Target, a peptidase A2 domain-containing protein from Acidimicrobiales (possibly a single domain of it): MPPTWEYPHEDLGEPVHVDGSPVLRPVVPLIVTAGMPAVLGVIDSGSPISVANADLFALLGIDIDLDQPAYGIPLSVGGGFERTPVFLVDLELRPPAGIDQANARWSLHLGARRRWRLPFAVLLGQRGWFDSFPTRIDATSSTVELPGSAAARK

Starting design, a nanobody (VHH): QVQLVESGGGLVQAGGSLRLSCAASERISSFKDVGWFRQAPGKEREFVAAISKVLRTIDYADSVKGRFTISRDNNKNTISLQMNSLKPEDTAVYYCAASKKPFFFIGFLEYAHWGQGTQVTVSS

Computed backbone of the complex, before any changes:
Amino acid sequence: MPPTWEYPHEDLGEPVHVDGSPVLRPVVPLIVTAGMPAVLGVIDSGSPISVANADLFALLGIDIDLDQPAYGIPLSVGGGFERTPVFLVDLELRPPAGIDQANARWSLHLGARRRWRLPFAVLLGQRGWFDSFPTRIDATSSTVELPGSAAARK
Amino acid sequence: QVQLVESGGGLVQAGGSLRLSCAASERISSFKDVGWFRQAPGKEREFVAAISKVLRTIDYADSVKGRFTISRDNNKNTISLQMNSLKPEDTAVYYCAASKKPFFFIGFLEYAHWGQGTQVTVSS
Repeated sequence: MPPTWEYPHEDLGEPVHVDGSPVLRPVVPLIVTAGMPAVLGVIDSGSPISVANADLFALLGIDIDLDQPAYGIPLSVGGGFERTPVFLVDLELRPPAGIDQANARWSLHLGARRRWRLPFAVLLGQRGWFDSFPTRIDATSSTVELPGSAAARK
Repeated sequence: QVQLVESGGGLVQAGGSLRLSCAASERISSFKDVGWFRQAPGKEREFVAAISKVLRTIDYADSVKGRFTISRDNNKNTISLQMNSLKPEDTAVYYCAASKKPFFFIGFLEYAHWGQGTQVTVSS
């Protein structure tokens, strides 16, 4: 039975508590392009979809202006409306430190968001993350977990 | 204002080694990500190596894996790049970079702090 993949929550620099201590976020390391640093994915069960910084898509070989998206969705951004093209992409999840398993590769629909200012690259929501990985989020131990068997299914 | 100063560059024959150092005007523990980039004449700046505090990972470009080692020394307040088995294609200006935000994409590195660079020349 493959071991559970467990990731610590991390300090992204924001938000902070009123006393200045960090609010830790559930994050996972994502490989977009081989030979480049991993990027941060934030796990967000409150998001119905997955979206990413539009600039990431060039690393996936996608021109978000010229290539045909799978579909488009309207999203509110900072109080304003913006159309968001959605592409079917492949991403890889790097296993936690100490786990001797291959990266978990999976396909997801990922919306391209322009003018991204968040301190992470990908927001992983219900569609795209939770429909692929059974996930346990525990803020009392500051961990996010998924079964190693779900990761091993390439 | 954060200042980064690289040192240790120079001329070396192929197969040789160099150790680059980067001194910071602030504690290096205050940065989320630190790394090394390089730029050869007529080429775009490219990623070499990085340490991510947030991801708890060390990453290398494929072209340098197994030959280069990035490290940081909190006591000396330096970021180092040990370069072994150097090849002529490693010839470039090497830049130290540090960010108080996690590195997400190479295209957003304009928010990072950069050193002025140190020349590394590898002769055949």

The starting design sat against the target's loops and strands, with CDR2 supplying much of the contact. In that loop (numbering is sequential along each chain), Val54 touched target Glu10 and Leu40, Leu55 lay against Pro29, Ala38 and Leu40, and Thr57 met Arg94. Binder Arg56 and Asp59 formed salt bridges with target Glu10 and Arg94, respectively, and Lys32 in CDR1 formed another with Asp11.

From CDR3, Pro102 and Phe104 converged on target Leu40, with Phe104 also covering the loop from Pro119 to Ala121. Framework Phe47 rested on target Met36 and Pro37.

All structures and outcomes here were predicted by computer, and none was tested experimentally. Each design was built from the current lead, initially the starting design, and compared with it.

## Design 1

Ser52→Arg with Pro102→Val made predicted binding much weaker. Ser52 in CDR2 had made no lasting contact, while Pro102 had touched target Leu40. The variant could not be placed reliably on the target. Adding a long cation and releasing a rigid proline were both substantial changes, and their effects could not be separated. The starting design remained the lead.

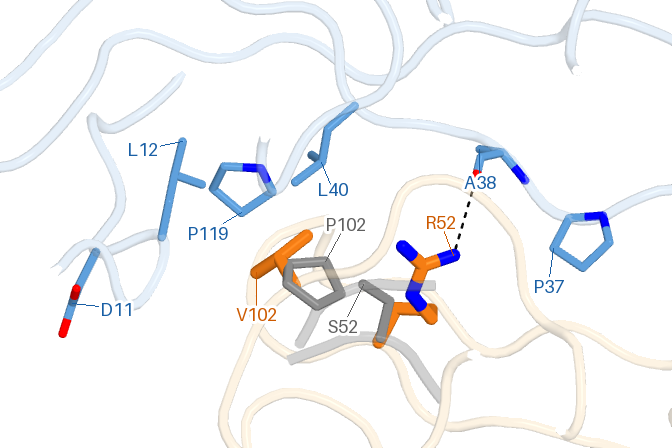
Pro102→Val and Ser52→Arg near target Asp11, Ala38 and Leu40, with old side chains in gray, new ones in orange and target residues in blue. The close-ups each come from a single predicted structure, whose polar contacts are dashed; the description keeps to bonds found in a majority of the models.

## Design 2

For the Val54→Asn, Arg56→His and Asp59→Trp variant, predicted affinity fell sharply relative to the current lead. No dependable binding mode emerged. These CDR2 replacements put a polar amide where valine had met target Leu40 and removed the charged partners of target Glu10 and Arg94. Any of those losses could have contributed, and none of the replacements was kept.

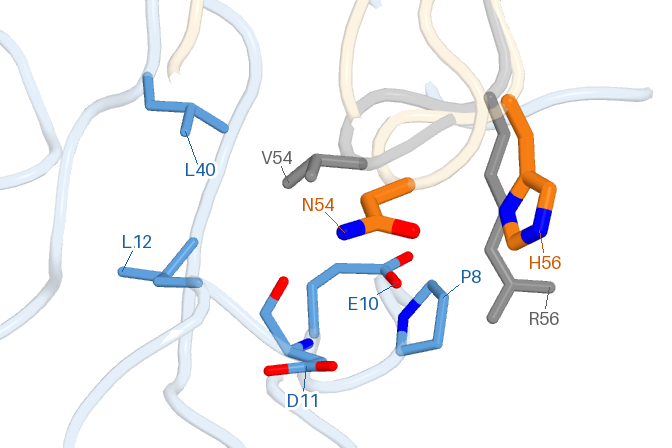
Val54→Asn and Arg56→His, laid onto the earlier design's pose, near target Pro8, Glu10 and Leu40.

## Design 3

Entry — Pro102→Leu with Phe104→Val: a large predicted regression from the current lead. Both CDR3 residues had touched target Leu40, and Phe104 had also covered Pro119, Phe120 and Ala121. The variant's position was uncertain. Reshaping both at once may have spoiled the fit to this nonpolar patch, even though the new side chains were hydrophobic. The pair was dropped.

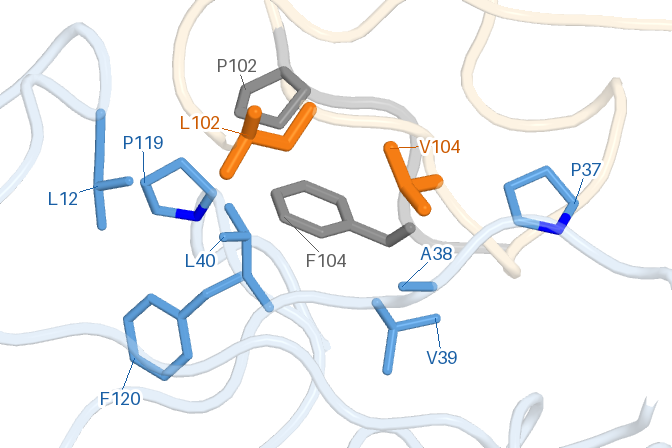
Phe104→Val and Pro102→Leu, overlaid on the earlier pose, beside target Leu40, Pro119 and Phe120.

## Design 4

Leu55→Met with Ile106→Leu weakened predicted binding. Leu55 had nestled against target Pro29, Ala38 and Leu40, whereas Ile106 in CDR3 had no consistent partner. With no trustworthy pose to inspect, one possible explanation was that flexible methionine filled the site less well than branched leucine, though the change at 106 could also have mattered. The lead stood.

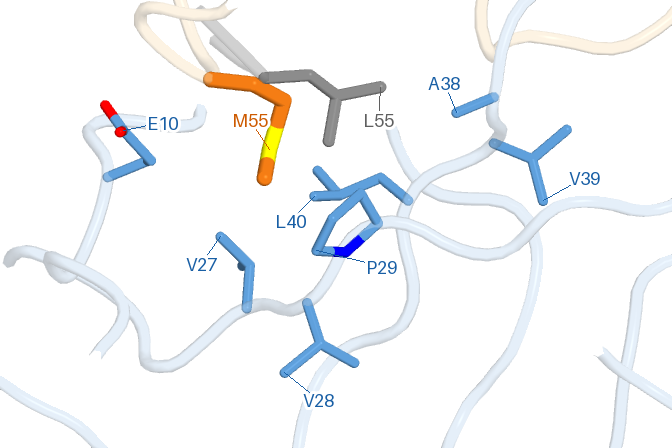
Leu55→Met among target Pro29, Ala38 and Leu40.

## Design 5

With Lys32→Arg alone, computed affinity fell below that of the current lead. Lys32 had formed a salt bridge with target Asp11. Arginine preserved the charge, yet the variant found no well-defined placement, so the contacts did not explain the loss. Lysine was retained.

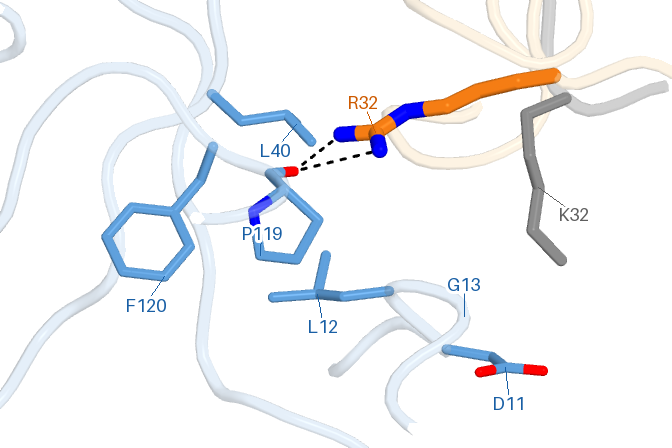
Lys32→Arg next to target Asp11, Leu12 and Gly13.

## Design 6

Entry — Leu55→Asn with Asp59→Met: predicted to be a major step back from the current lead. The first replacement put a polar group into the nonpolar site around target Pro29 and Leu40, and the second removed the charge that paired with target Arg94. Either mismatch could account for the variant's failure to dock convincingly. Both were discarded.

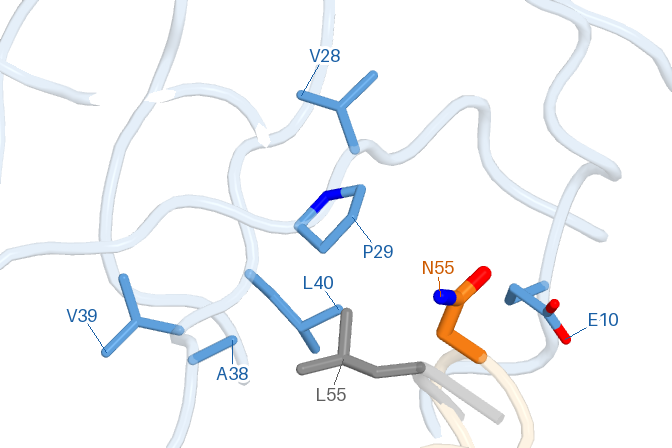
Leu55→Asn, superimposed on the earlier pose, near target Pro29, Ala38 and Leu40.

## Design 7

Lys32→Arg, Thr57→Leu and Pro102→Val together made predicted binding stronger. The binder shifted on the target. Arg32 touched target Asp11 and hydrogen-bonded to its backbone, where lysine had made a salt bridge. Leu57 kept threonine's contact with target Arg94 and also reached Pro29, while Val102 stayed against Leu40.

In the new pose, binder Leu55 left target Ala38 and Leu40 for Pro8 and Glu10, gaining a hydrogen bond from its own backbone to Glu10. Binder Phe104 lost target Pro119. Leucine's longer nonpolar reach at 57 may have supported this arrangement, but no replacement could be credited individually. All three entered the new lead.

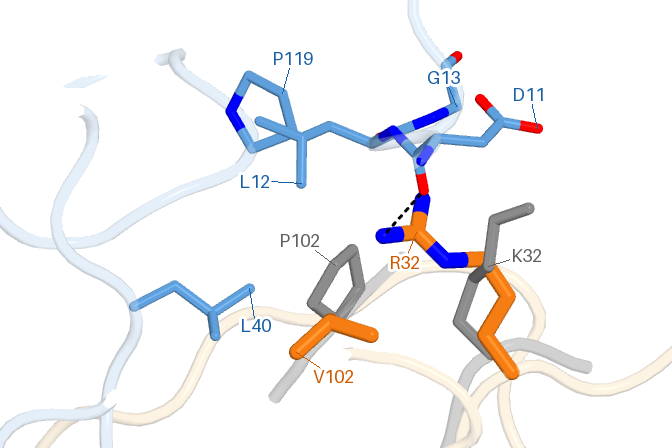
Lys32→Arg and Pro102→Val with target Asp11, Leu12, Leu40 and Pro119.

## Design 8

For the Ser52→Arg variant, predicted affinity rose above that of the current lead. Serine had made no stable contact, but arginine reached target Ala38 and hydrogen-bonded to its backbone. Binder Phe104 also regained target Pro119. The same replacement had fared badly alongside Val102 in Design 1, so its benefit apparently depended on Arg32, Leu57 or the shifted pose. Arg52 was carried forward.

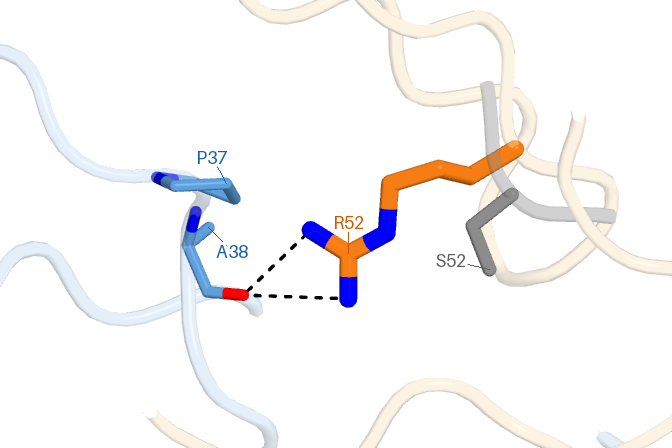
Ser52→Arg beside target Pro37 and Ala38.

## Design 9

Entry — Leu57→Val: a steep predicted decline from the current lead. Leu57 had spanned target Pro29 and Arg94, and with valine the complex was no longer well determined. Valine is shorter and branches next to the backbone, like the original threonine, which had touched only Arg94. The shifted pose probably needed leucine's reach, and leucine stayed.

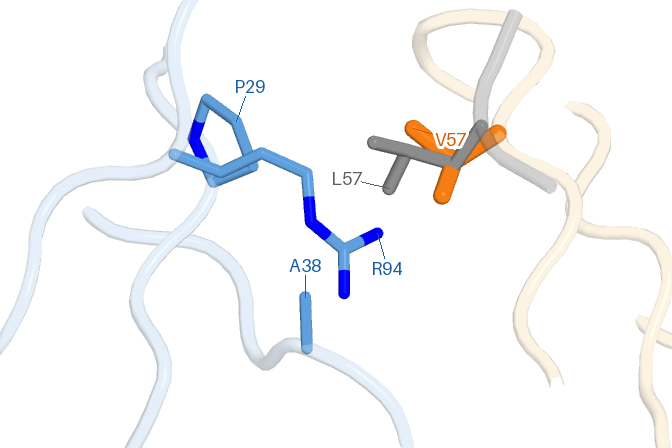
Leu57→Val near target Pro29, Ala38 and Arg94.

## Design 10

Val102→Pro left predicted binding about the same. In the current lead Val102 lay against target Leu12, and the restored proline did likewise. Either compact nonpolar residue seemed sufficient here, suggesting that valine was not essential to the gains so far. The lead kept Val102.

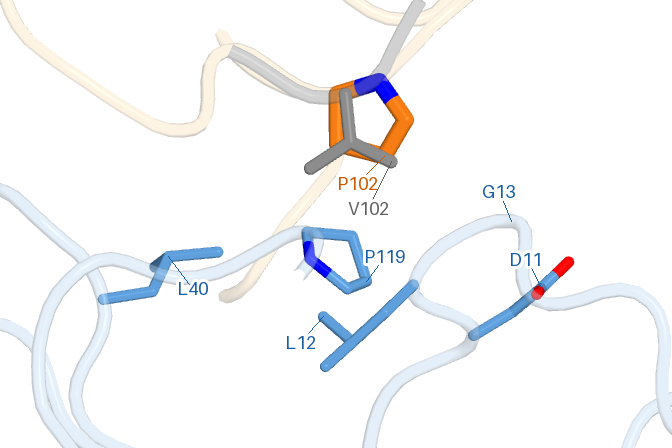
Val102→Pro near target Leu12, Leu40 and Pro119.

## Design 11

For Leu55→Thr with Asp59→Tyr, expected affinity dropped far below that of the current lead. Leu55 had by now settled among target Tyr7, Pro8, Glu10, Val27, Val28 and Pro29, and Asp59 still touched Pro37 and paired with Arg94. The variant had no credible pose. Threonine offered less nonpolar surface and tyrosine could not replace the salt bridge, so either may have been responsible. Neither was adopted.

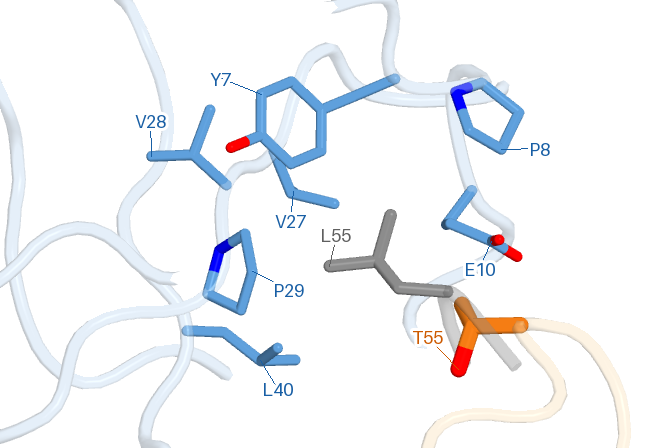
Leu55→Thr, placed on the earlier pose, amid target Tyr7, Pro8, Glu10, Val27 and Pro29.

## Design 12

Entry — Val54→Arg: a large regression from the current lead in predicted binding. Val54 had fitted against target Glu10 and Leu40. Although the nearby glutamate might have seemed a natural partner for arginine, the variant could not be positioned with any certainty. The site probably favored a compact nonpolar residue, a reading consistent with the asparagine in Design 2. Valine stayed.

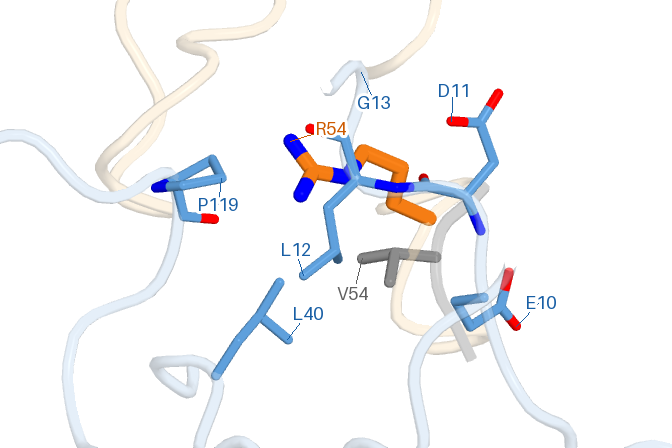
Val54→Arg, laid over the earlier pose, near target Glu10, Leu12 and Leu40.

## Design 13

Arg32→His, Leu57→Asn and Ile106→Ser made modelled binding far weaker. Arg32 had held target Asp11 through both a salt bridge and a hydrogen bond to its backbone. Leu57 had contacted target Pro29 and Arg94, and Ile106 had reached Leu59 in a target helix. The binder's placement became unreliable, plausibly because a charged anchor and nonpolar contacts were given up together. The lead was unchanged.

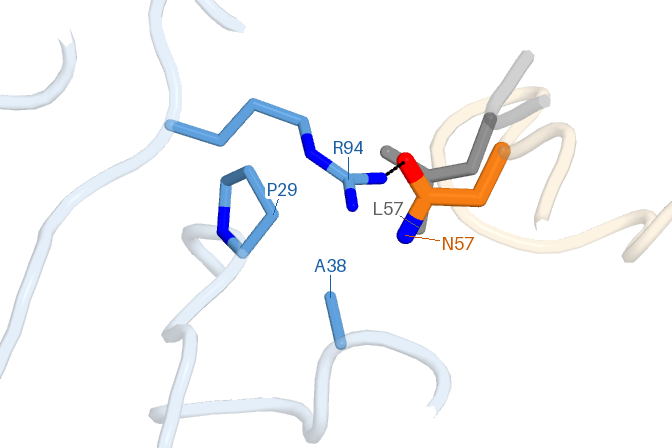
Leu57→Asn alongside target Pro29, Ala38 and Arg94.

## Design 14

With Arg52→Val, predicted affinity fell heavily relative to the current lead. No clear binding mode remained. Valine's short hydrocarbon side chain could not reproduce arginine's hydrogen bond to the target Ala38 backbone. Serine had been tolerated in this pose without that bond, however, so valine's branched shape may have carried an additional cost. Arg52 was kept.

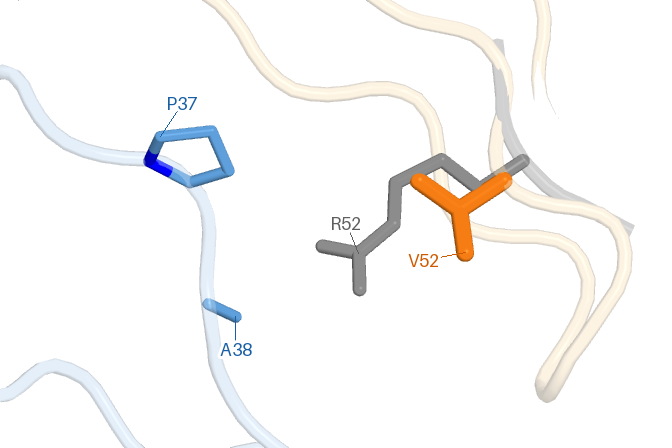
Arg52→Val next to target Pro37 and Ala38.

## Design 15

Entry — Ile106→Leu: essentially no predicted change from the current lead. Isoleucine had touched target Leu59, while leucine found no regular partner. That contact with the helix therefore appeared to contribute little. The lead retained Ile106.

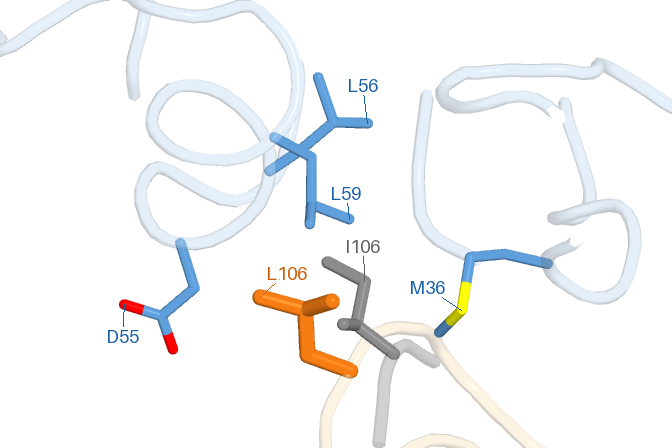
Ile106→Leu near target Met36, Asp55, Leu56 and Leu59.

## Design 16

Leu55→Val, Phe105→Leu and Phe108→Trp made predicted binding much weaker. Leu55 had filled the site around target Pro8 and Pro29. In CDR3, Phe105 had rested on target Asn53 and Asp55, and Phe108 had only grazed Met36. The variant's orientation was unresolved. Shrinking the well-engaged side chains or enlarging the peripheral one could each have disturbed the fit, and all three replacements were set aside.

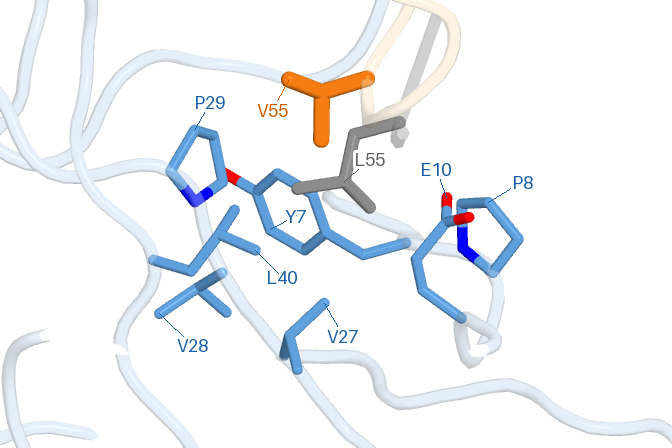
Leu55→Val among target Tyr7, Pro8, Val27, Val28 and Pro29.

## Design 17

For Arg56→Gly with Phe104→Val, computed affinity rose relative to the current lead. Arg56, originally paired with target Glu10, had by this stage only brushed Ala97, so glycine's lack of contacts sacrificed little. Val104 preserved phenylalanine's contact with target Pro119. Elsewhere, binder Val54 gained target Leu12, Phe105 exchanged Asp55 for Pro37, and Ile106 picked up Asp55.

Trimming bulky side chains may have let the loops settle better, though the two replacements were not tested separately. Val104 had been part of the unfavorable Design 3, but with a different partner replacement and a different lead. This variant became the lead.

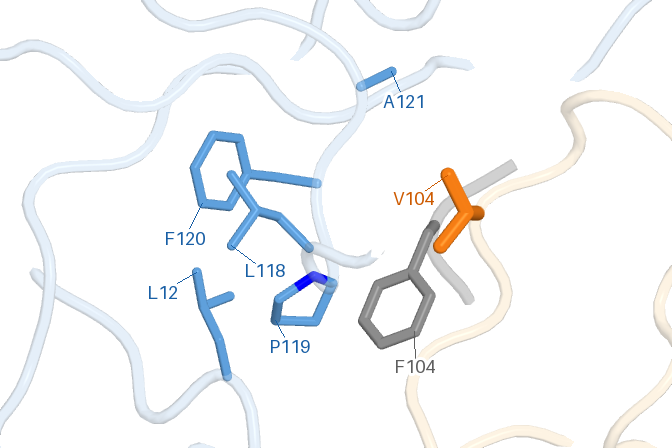
Phe104→Val beside target Leu12, Pro119, Phe120 and Ala121.

## Design 18

Entry — Phe103→Leu: a predicted improvement on the current lead. Neither side chain at this CDR3 position touched the target consistently, so direct contacts did not explain the gain. Binder Arg52 now reached target Leu40, Asp59 hydrogen-bonded to the Ala38 backbone, and Phe105 moved from Pro37 to Val39. Binder Asp62 lost its contact and hydrogen bond with target Gly35. The effect was presumably indirect, perhaps through the shape of CDR3. Leu103 was kept.

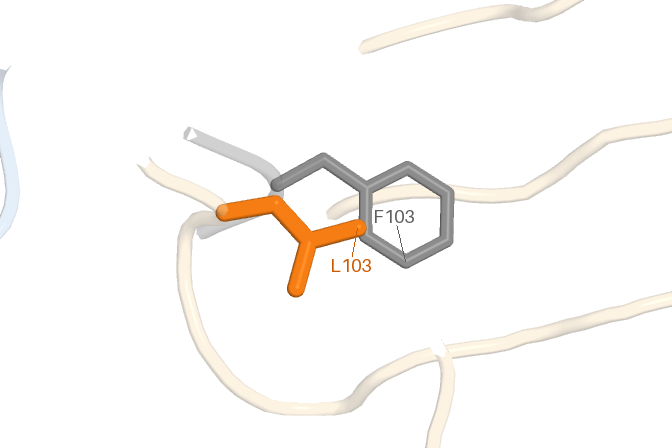
Phe103→Leu, with no target residue close enough to be drawn.

## The final design and what the target favors

Design 18 was the best overall: QVQLVESGGGLVQAGGSLRLSCAASERISSFRDVGWFRQAPGKEREFVAAIRKVLGLIDYADSVKGRFTISRDNNKNTISLQMNSLKPEDTAVYYCAASKKVLVFIGFLEYAHWGQGTQVTVSS

It carried Lys32→Arg, Ser52→Arg, Arg56→Gly, Thr57→Leu, Pro102→Val, Phe103→Leu and Phe104→Val. It was predicted to bind far better than the starting design, with a confidently modelled interface.

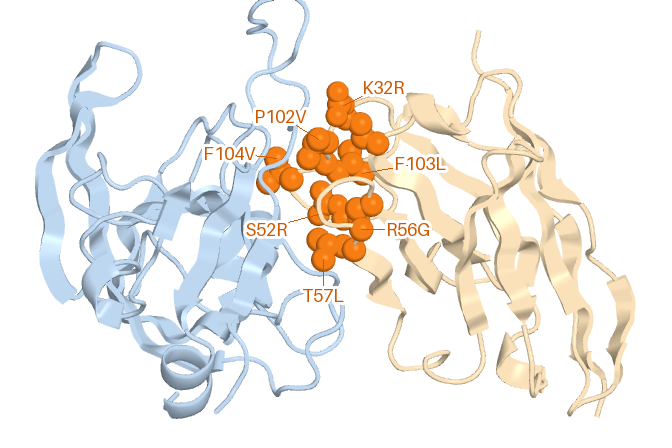
The whole final complex, with the target in pale blue, the binder in pale orange and side chains that differ from the start as orange spheres.

The predictions favored a nonpolar core in CDR2. Compact Val54 fitted against target Glu10, Leu12 and Leu40. Leu55 filled the site formed by target Pro8, Glu10, Val27, Val28 and Pro29, and Leu57 supplied the length to reach Pro29.

Around this core, they favored charged side chains that also hydrogen-bonded to the target's loop backbone: Arg32 at target Asp11, Arg52 at Ala38, and Asp59 at Ala38 with a salt bridge to Arg94. Both arginines were favorable only in the context of other replacements.

In CDR3, small nonpolar residues sufficed against the target's Pro119 loop and nearby Leu12, with valine or proline at 102 and valine at 104. Aromatic Phe105 covered target Val39, Asn53, Asp55, Leu56, Leu59 and Ala121, although its contribution was never isolated. Binder Phe47 and Ile106 flanked target Pro37. Position 106 tolerated leucine, position 56 needed no side chain, and leucine was preferred to phenylalanine at 103.

The predictions argued most directly against arginine at 54 and valine at 52 or 57. Every design that replaced Leu55 or Asp59 also fared worse, though always alongside other changes, so the safer course for this target was to preserve the leucine's shape and the aspartate's charge.